Scientist: A tyrosine in a glycine-rich loop stands out at this site, next to the target's helices. The target is a bacterial Fe-S cluster protector protein, and the binder is a 77-residue minibinder.

Target: MDQIQCKKCGQMSQPCQGVAYGGKLGEEIKTSICNTCWGEWMSQSVKIINELRLNLRDAYSREMLVKTMKEFLNLQTP

Starting binder: SLSEKEFERLFKILHDEVVRLQPELAPYVESPLGREYGRILAAQLAAVIKDPKKADSVITKFHVQLAMLLQEAEKNN

Co-folded model of the target and the binder:
Amino acid sequence: MDQIQCKKCGQMSQPCQGVAYGGKLGEEIKTSICNTCWGEWMSQSVKIINELRLNLRDAYSREMLVKTMKEFLNLQTP
Amino acid sequence: SLSEKEFERLFKILHDEVVRLQPELAPYVESPLGREYGRILAAQLAAVIKDPKKADSVITKFHVQLAMLLQEAEKNN
Repeated sequence: MDQIQCKKCGQMSQPCQGVAYGGKLGEEIKTSICNTCWGEWMSQSVKIINELRLNLRDAYSREMLVKTMKEFLNLQTP
Repeated sequence: SLSEKEFERLFKILHDEVVRLQPELAPYVESPLGREYGRILAAQLAAVIKDPKKADSVITKFHVQLAMLLQEAEKNN
């Protein structure tokens, strides 16, 4: 696959590397988000965890991160 | 770029820190997907190993990815 049009930044760019997701959400990320914007999300997620002191052992915290990721990346998958 | 021995050392650091923080992630770290992304993050860790703040950020990124993988698996998607 050459390039994808990124749903976040709108640019034609290289798809993600380093996505650990499966399922419909993983497929949407791999086909819709460029590697640069994925990296920005990963950096943002570290900031969010540190600033809000999220406990990743808590299922509510993980679900909030998933929702925040979808908003950050303009993803539509429920 | 990384020798196999250096990769195994760095991946062990990533593995041990994430499992210490959240033991239920062990099967996800050890999965094919976890090892694939662990190799990418081990290379990042090698570049910043001498800076504790940057090294911790790399470990946190690995932790986040695996925690989100666990979340997706628990939702049966």

Colleague: That is the target's Tyr21, which meets Met68 on the binder's fourth helix. Every structure and outcome here is computed rather than measured, with binding judged by scoring predicted interfaces.

Scientist: Take the starting binder as the reference, replaced whenever a design beats it. What do Ile40→Leu and Met68→Ala do?

Colleague: That design comes out far behind in the prediction. In the reference, Ile40 rests on target Gly18, and Met68 reaches target Tyr21, Val66 and Met69. Alanine probably leaves that hydrophobic patch unfilled, though the variant has no reliable placement and either substitution could be responsible.

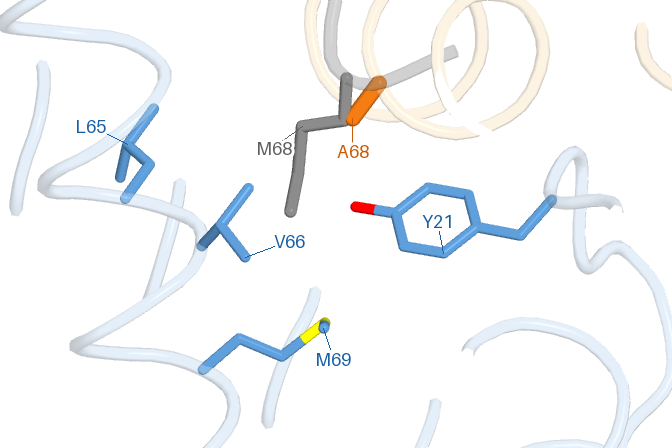
Met68→Ala overlaid on the reference pose, with the old side chain gray, the new one orange, and target Tyr21, Leu65, Val66 and Met69 blue. Throughout, dashed lines are the polar contacts of just the one model drawn; the text follows the consensus of the predictions, so the two can differ.

Scientist: What about Ala67→Asp with Met68→Phe?

Colleague: It is far inferior by the score, and its docking is uncertain. Ala67 sits against target Leu56 and Arg62. Aspartate might pair with the arginine, but burying charge beside leucine is costly, and a rigid ring may not fit where methionine bends.

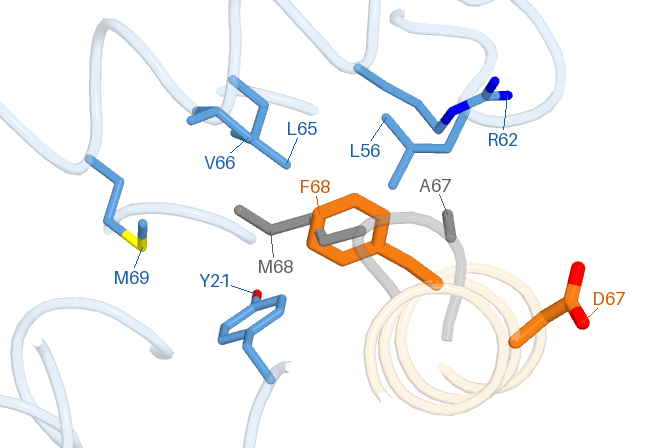
Ala67→Asp and Met68→Phe among target Tyr21, Leu56, Arg62 and Val66.

Scientist: And Pro23→Trp with Tyr37→Phe?

Colleague: Much less likely to bind, by the model. Pro23 only grazes target Arg57, while Tyr37 covers target Gly18, Val19 and Ala20. Replacing proline could disturb the binder's second helix, but without a dependable pose the contacts cannot explain the loss.

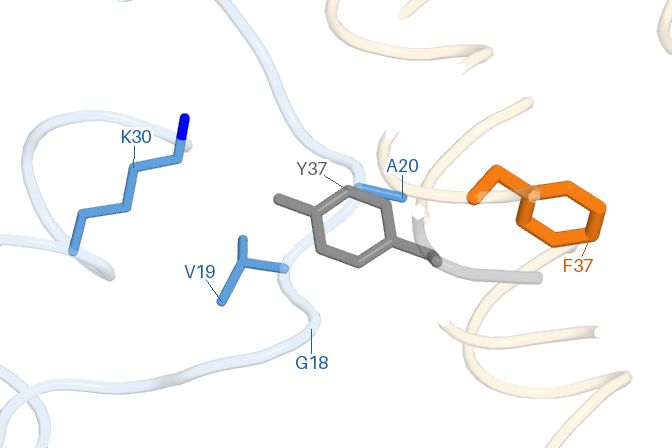
Tyr37→Phe overlaid on the reference pose near target Gly18, Val19 and Ala20.

Scientist: How do Met68→Arg and Leu69→Lys fare?

Colleague: They fall far behind in the prediction, with no trustworthy complex. Met68 occupies the hydrophobic patch, and Leu69 skims the target loop from Ala20 to Gly22. Positive charges there would presumably shed water with little compensation.

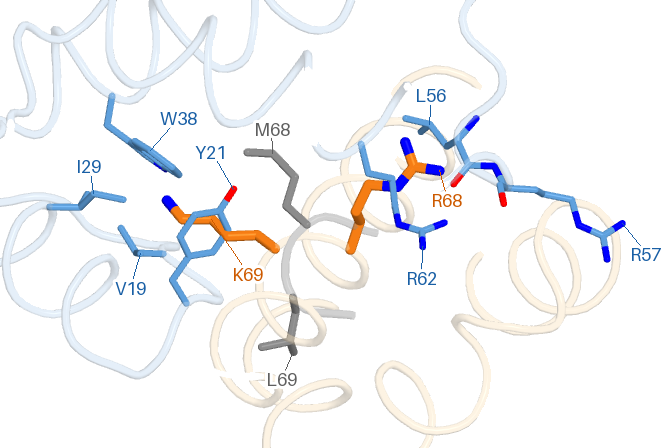
Met68→Arg and Leu69→Lys overlaid on the reference pose, with target Val19, Tyr21, Trp38 and Arg62.

Scientist: What happens with Ser57→Glu and Leu66→Met?

Colleague: This design is superior by the score and becomes the reference. Glu57 brushes target Val46 just as serine does, and Met66 lightly touches target Ala20, where leucine has no steady contact. Meanwhile, Lys61 loses target Val46 and Met68 loses target Met69, so the contacts don't account for the gain.

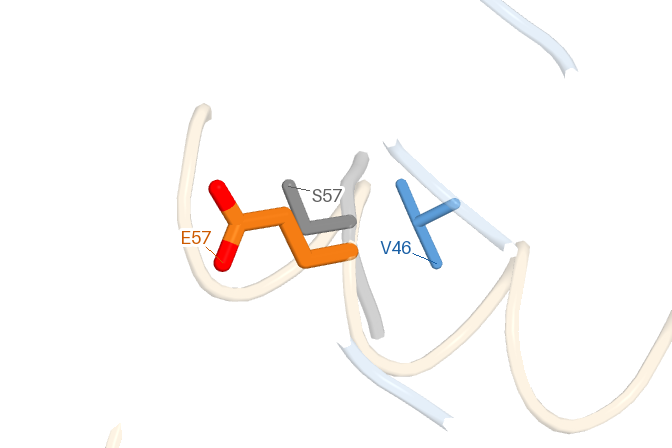
Ser57→Glu beside target Val46.

Scientist: What about Leu33→Phe with Ala67→Tyr?

Colleague: By the model, it is far less likely to bind, and no convincing arrangement emerges. Leu33 just reaches target Ala20, and Ala67 lies close against target Leu56 and Arg62. Aromatic bulk at either position may push the surfaces apart.

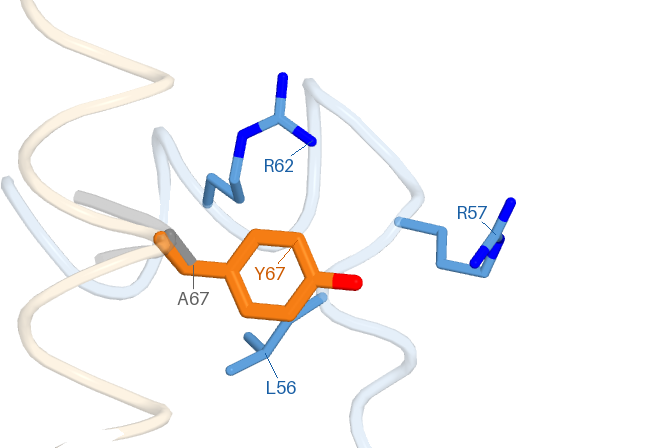
Ala67→Tyr beside target Leu56, Arg57 and Arg62.

Scientist: And Gln65→Lys with Gln71→Thr?

Colleague: Far inferior by the score. Gln65 lies against target Trp38 and Met42, whereas lysine keeps only Met42. Thr71 preserves the hydrogen bond to target Arg62 but loses glutamine's packing there, and Val64 leaves target Ile49. That suggests a looser fit along the fourth helix.

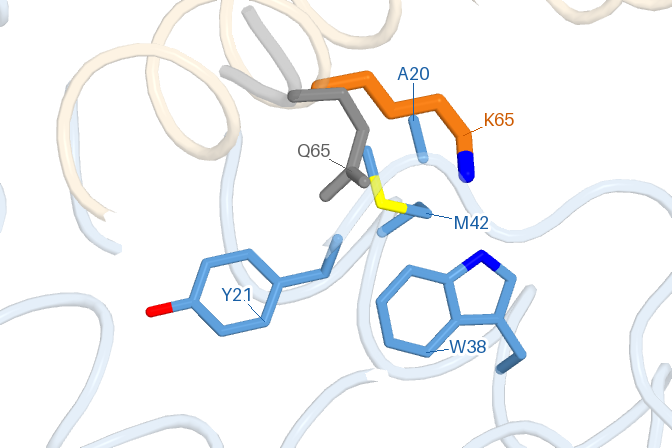
Gln65→Lys near target Ala20, Tyr21, Trp38 and Met42.

Scientist: How does Gln22→Phe with Tyr37→Arg compare?

Colleague: It comes out far behind in the prediction. Gln22 hydrogen-bonds to the backbone of target Leu56 and leans on Arg57; phenylalanine merely rests against Leu56, which binder His63 no longer contacts. Arg37 trades packing on target Gly18 and Ala20 for a hydrogen bond to the Val19 backbone. Gains elsewhere, including a bond from Gln65 to target Ala20, apparently don't compensate.

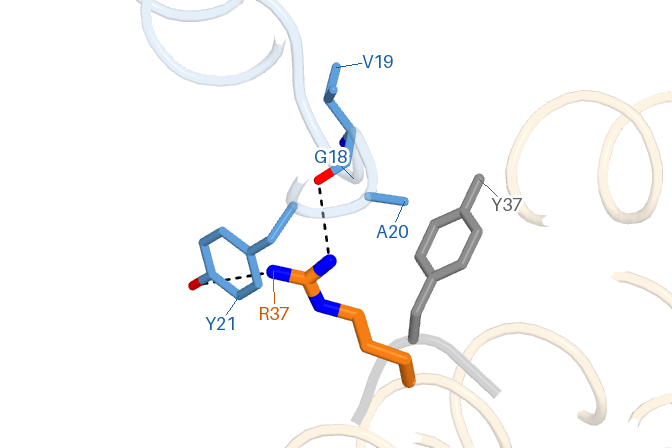
Tyr37→Arg near target Gly18, Val19 and Ala20, with the old binder overlaid on the new pose.

Scientist: What do Ile40→Tyr and Gln65→Ile give?

Colleague: A design much less likely to bind, by the model, which cannot place it reliably. Tyrosine may crowd target Gly18, where Ile40 sits, and isoleucine removes Gln65's polar amide beside target Trp38 and Met42. Their effects can't be separated.

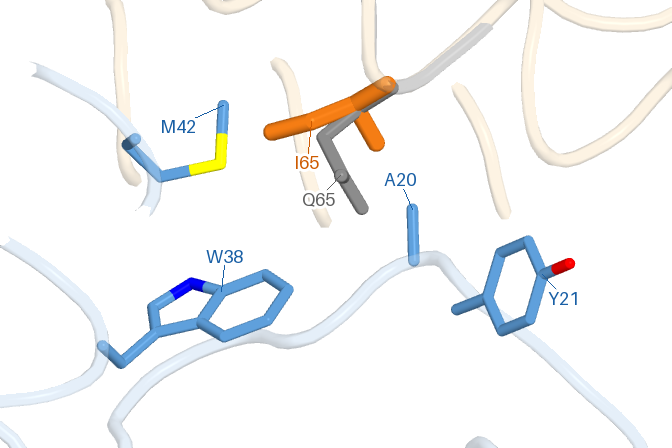
Gln65→Ile overlaid on the reference pose near target Ala20, Tyr21, Trp38 and Met42.

Scientist: And Tyr37→Ala with Ile40→Val?

Colleague: That comes out far ahead in the prediction and becomes the reference. Ala37 only brushes target Gly18 and Ala20, which tyrosine presses against, while Val40 keeps target Gly18 and adds Gln17. Gln65 gains a hydrogen bond to the target's Ala20 backbone, Met68 regains target Met69, and Glu72 reaches target Tyr21. Smaller side chains on the third helix plausibly let the fourth settle against the loop.

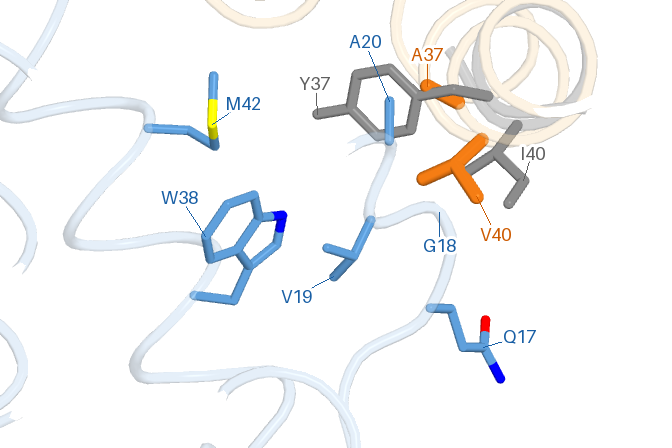
Tyr37→Ala and Ile40→Val along target Gln17, Gly18, Val19 and Ala20.

Scientist: What about Leu21→Arg with Leu69→Met?

Colleague: About level by the score, so the reference stays. Either side chain at 21 grazes target Arg57, and either at 69 rests on target Ala20. Gln65 shifts from target Met42 toward Ala20 and Tyr21, and Lys75 bonds to the target's Pro78 backbone, but Glu72 loses Tyr21. These exchanges may cancel.

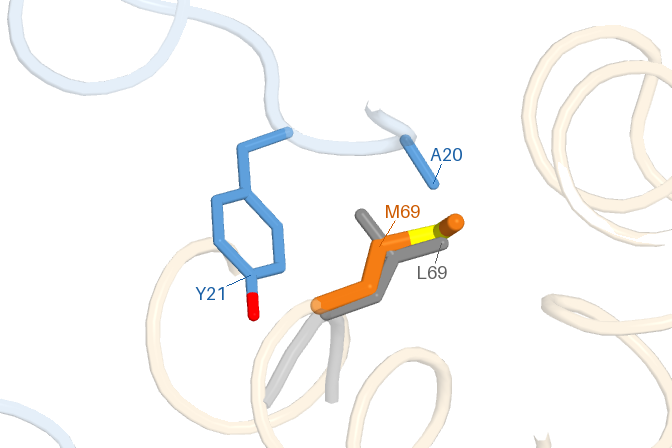
Leu69→Met beside target Ala20 and Tyr21.

Scientist: How do Val64→Tyr and Ala67→Met fare?

Colleague: The design is inferior by the score. Val64 touches target Met42 and Ile49; tyrosine adds Trp41, Ser45, Leu56 and Leu65, with hydrogen bonds to Tyr21 and Trp41. Met67 keeps alanine's partners. However, Gln22 loses its backbone bond, and Met68 loses target Val66 and Met69. The added bulk seems to win local contacts at the expense of others.

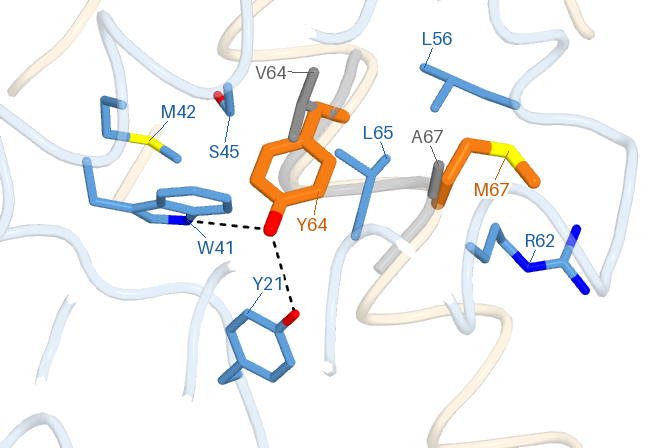
Val64→Tyr and Ala67→Met among target Tyr21, Trp41, Leu56 and Arg62.

Scientist: And Val64→Ile with Leu70→Asn?

Colleague: About as likely to bind as the reference, by the model, so neither is kept. Isoleucine adds target Ser45 and Val46, while asparagine largely gives up leucine's contact with target Arg62. Gln71 gains a hydrogen bond to target Glu63 as Gln22 loses its bond to Leu56, perhaps an even trade.

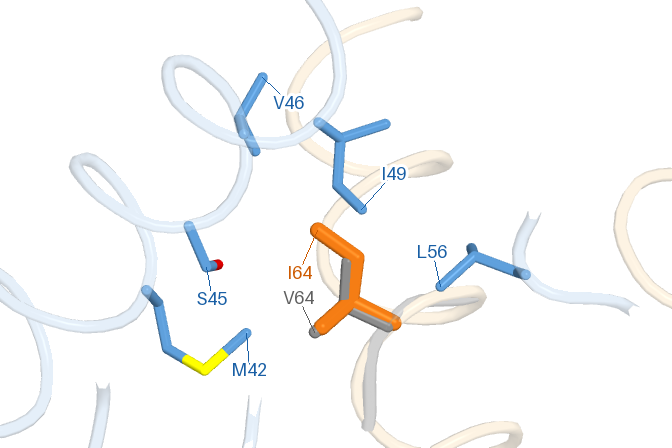
Val64→Ile among target Met42, Ser45, Val46 and Ile49.

Scientist: What happens with Pro23→Thr and Leu33→Ile?

Colleague: The prediction puts them far behind, with the binder's position unresolved. In the reference, Pro23 skims target Arg57 and Leu33 rests on target Ala20. Both replacements branch near the backbone, which might unsettle their helices, but that is conjecture.

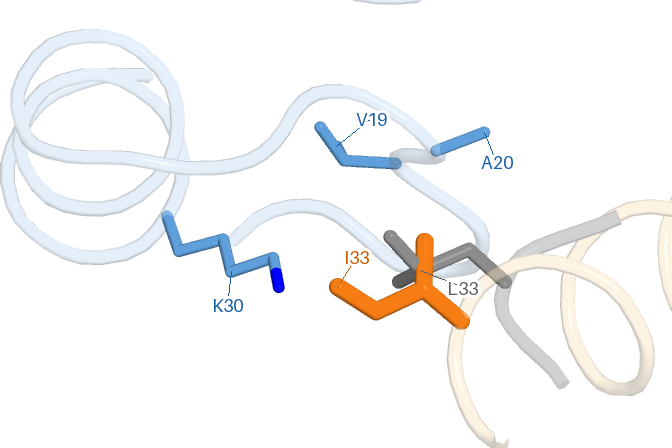
Leu33→Ile overlaid on the reference pose near target Val19, Ala20 and Lys30.

Scientist: What about Met68→Ile with Leu69→Met?

Colleague: It is more likely to bind, by the model, and becomes the reference. Ile68 keeps target Tyr21, Val66 and Met69 and adds Leu65. The binder's Met69 extends beyond target Ala20 to Tyr21. Leu21's backbone gains a hydrogen bond to target Arg57, although Glu24's salt bridge there disappears, and Val64 and Gln65 leave target Met42. Since Leu69→Met makes little difference alongside Leu21→Arg, isoleucine may matter more, but neither is tested alone.

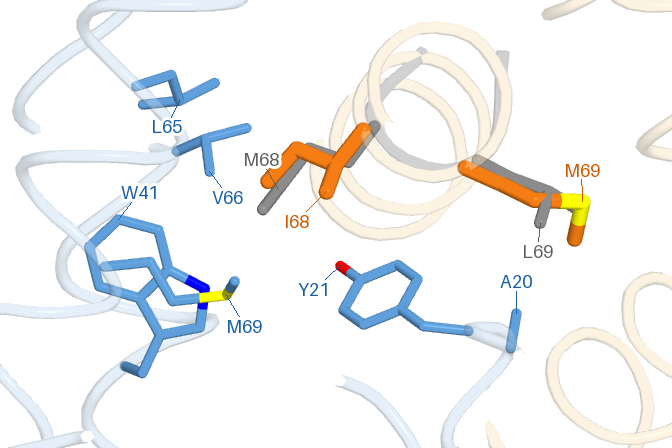
Met68→Ile and Leu69→Met among target Ala20, Tyr21, Leu65, Val66 and Met69.

Scientist: How does Glu36→Asp with Val64→Ile compare?

Colleague: It roughly ties in the prediction, leaving the reference unchanged. Both acids hardly reach target Gly18. Ile64 keeps target Ser45 and Ile49 and exchanges Leu65 for Val46, so the extra carbon again seems tolerated without benefit.

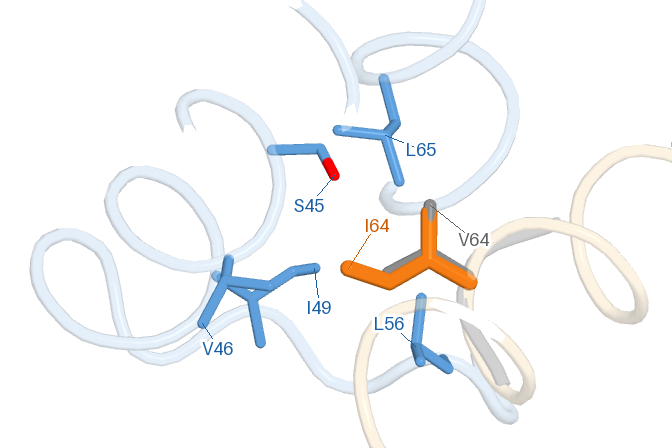
Val64→Ile among target Ser45, Val46, Ile49 and Leu65.

Scientist: And Glu24→Ile with Val40→Leu?

Colleague: Far inferior by the score, with no credible pose. Glu24 now only brushes target Arg57, and Val40 sits against target Gln17. Leucine at 40 also appears in an earlier large loss, hinting at a poor fit against the loop, though losing the glutamate could matter too.

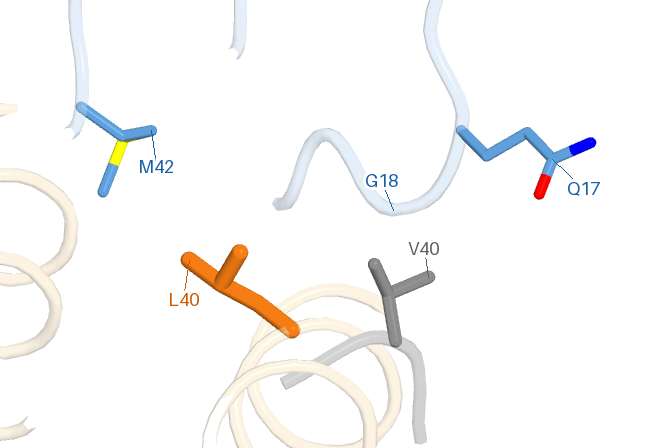
Val40→Leu overlaid on the reference pose near target Gln17, Gly18 and Met42.

Scientist: What do Gln71→Ser and Glu72→Trp do?

Colleague: They are about even by the score, and the reference stands. Ser71 still touches target Arg62 but loses glutamine's hydrogen bond and its contact with Val66. Trp72 keeps target Leu25, adds Thr77 and bonds to the Gly22 backbone, while Glu24 forms a salt bridge with Arg62. These gains may offset the losses.

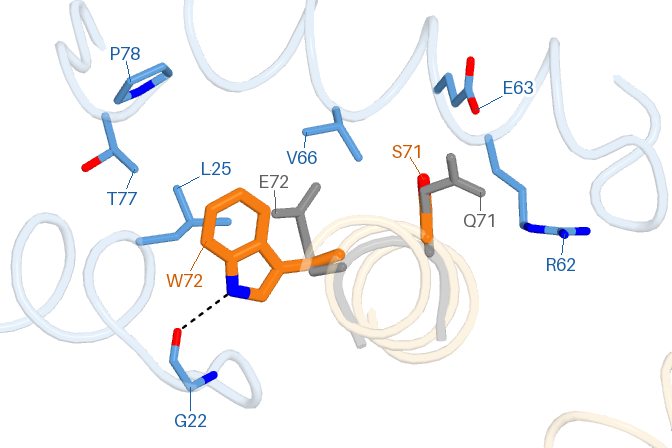
Gln71→Ser and Glu72→Trp near target Gly22, Leu25, Arg62 and Thr77.

Scientist: And Gln65→Ile with Met69→Trp?

Colleague: That design comes out behind in the prediction. Gln65 hydrogen-bonds to the target's Ala20 backbone and lies against Ala20 and Tyr21; isoleucine contacts Trp38 and Met42 instead. Trp69 keeps methionine's partners, but Leu21 loses its bond to target Arg57 and Val64 loses target Ile49. Removing the amide plausibly loosens the hold on the loop.

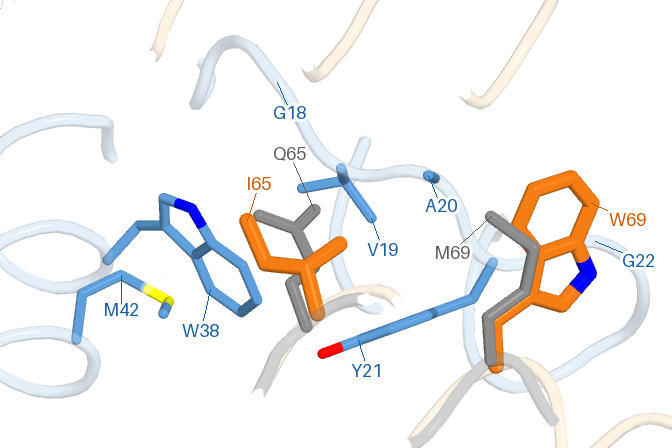
Gln65→Ile and Met69→Trp near target Ala20, Tyr21, Trp38 and Met42.

Scientist: Which design ranks highest overall?

Colleague: The one carrying Tyr37→Ala, Ile40→Val, Ser57→Glu, Leu66→Met, Met68→Ile and Leu69→Met. It comes out far ahead of the start in the prediction, with a confidently modelled interface.

Its sequence: SLSEKEFERLFKILHDEVVRLQPELAPYVESPLGREAGRVLAAQLAAVIKDPKKADEVITKFHVQMAIMLQEAEKNN

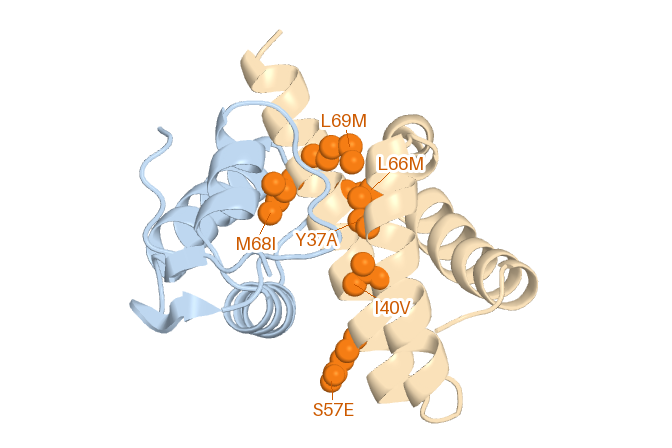
The whole final complex, with the target pale blue, the binder pale orange and side chains that differ from the start as orange spheres.

Scientist: So what does this target want from a binder?

Colleague: The predictions favor an interface carried by the binder's fourth helix, with medium-sized hydrophobic side chains at its center: valine or isoleucine at 64 against target Ser45 and Ile49, isoleucine at 68 among target Tyr21, Leu65, Val66 and Met69, and methionine or leucine at 69 beside target Ala20. Alanine suits 67, against target Leu56 and Arg62.

Around that center, they favor polar partners: Gln65 and Gln22 for the target's backbone at Ala20 and Leu56, and Gln71 and Glu74 for its Arg62, with some latitude at 71. Facing the glycine-rich loop, they favor small residues, Ala37 together with Val40.

Because the substitutions come in pairs, individual preferences remain inferences. Still, the predictions argue against charge or bulk at 67, alanine, phenylalanine or arginine at 68, leucine or tyrosine at 40, and replacing Pro23 or Gln65. They also discourage bulk that adds local contacts while costing others, as in the design with tyrosine at 64.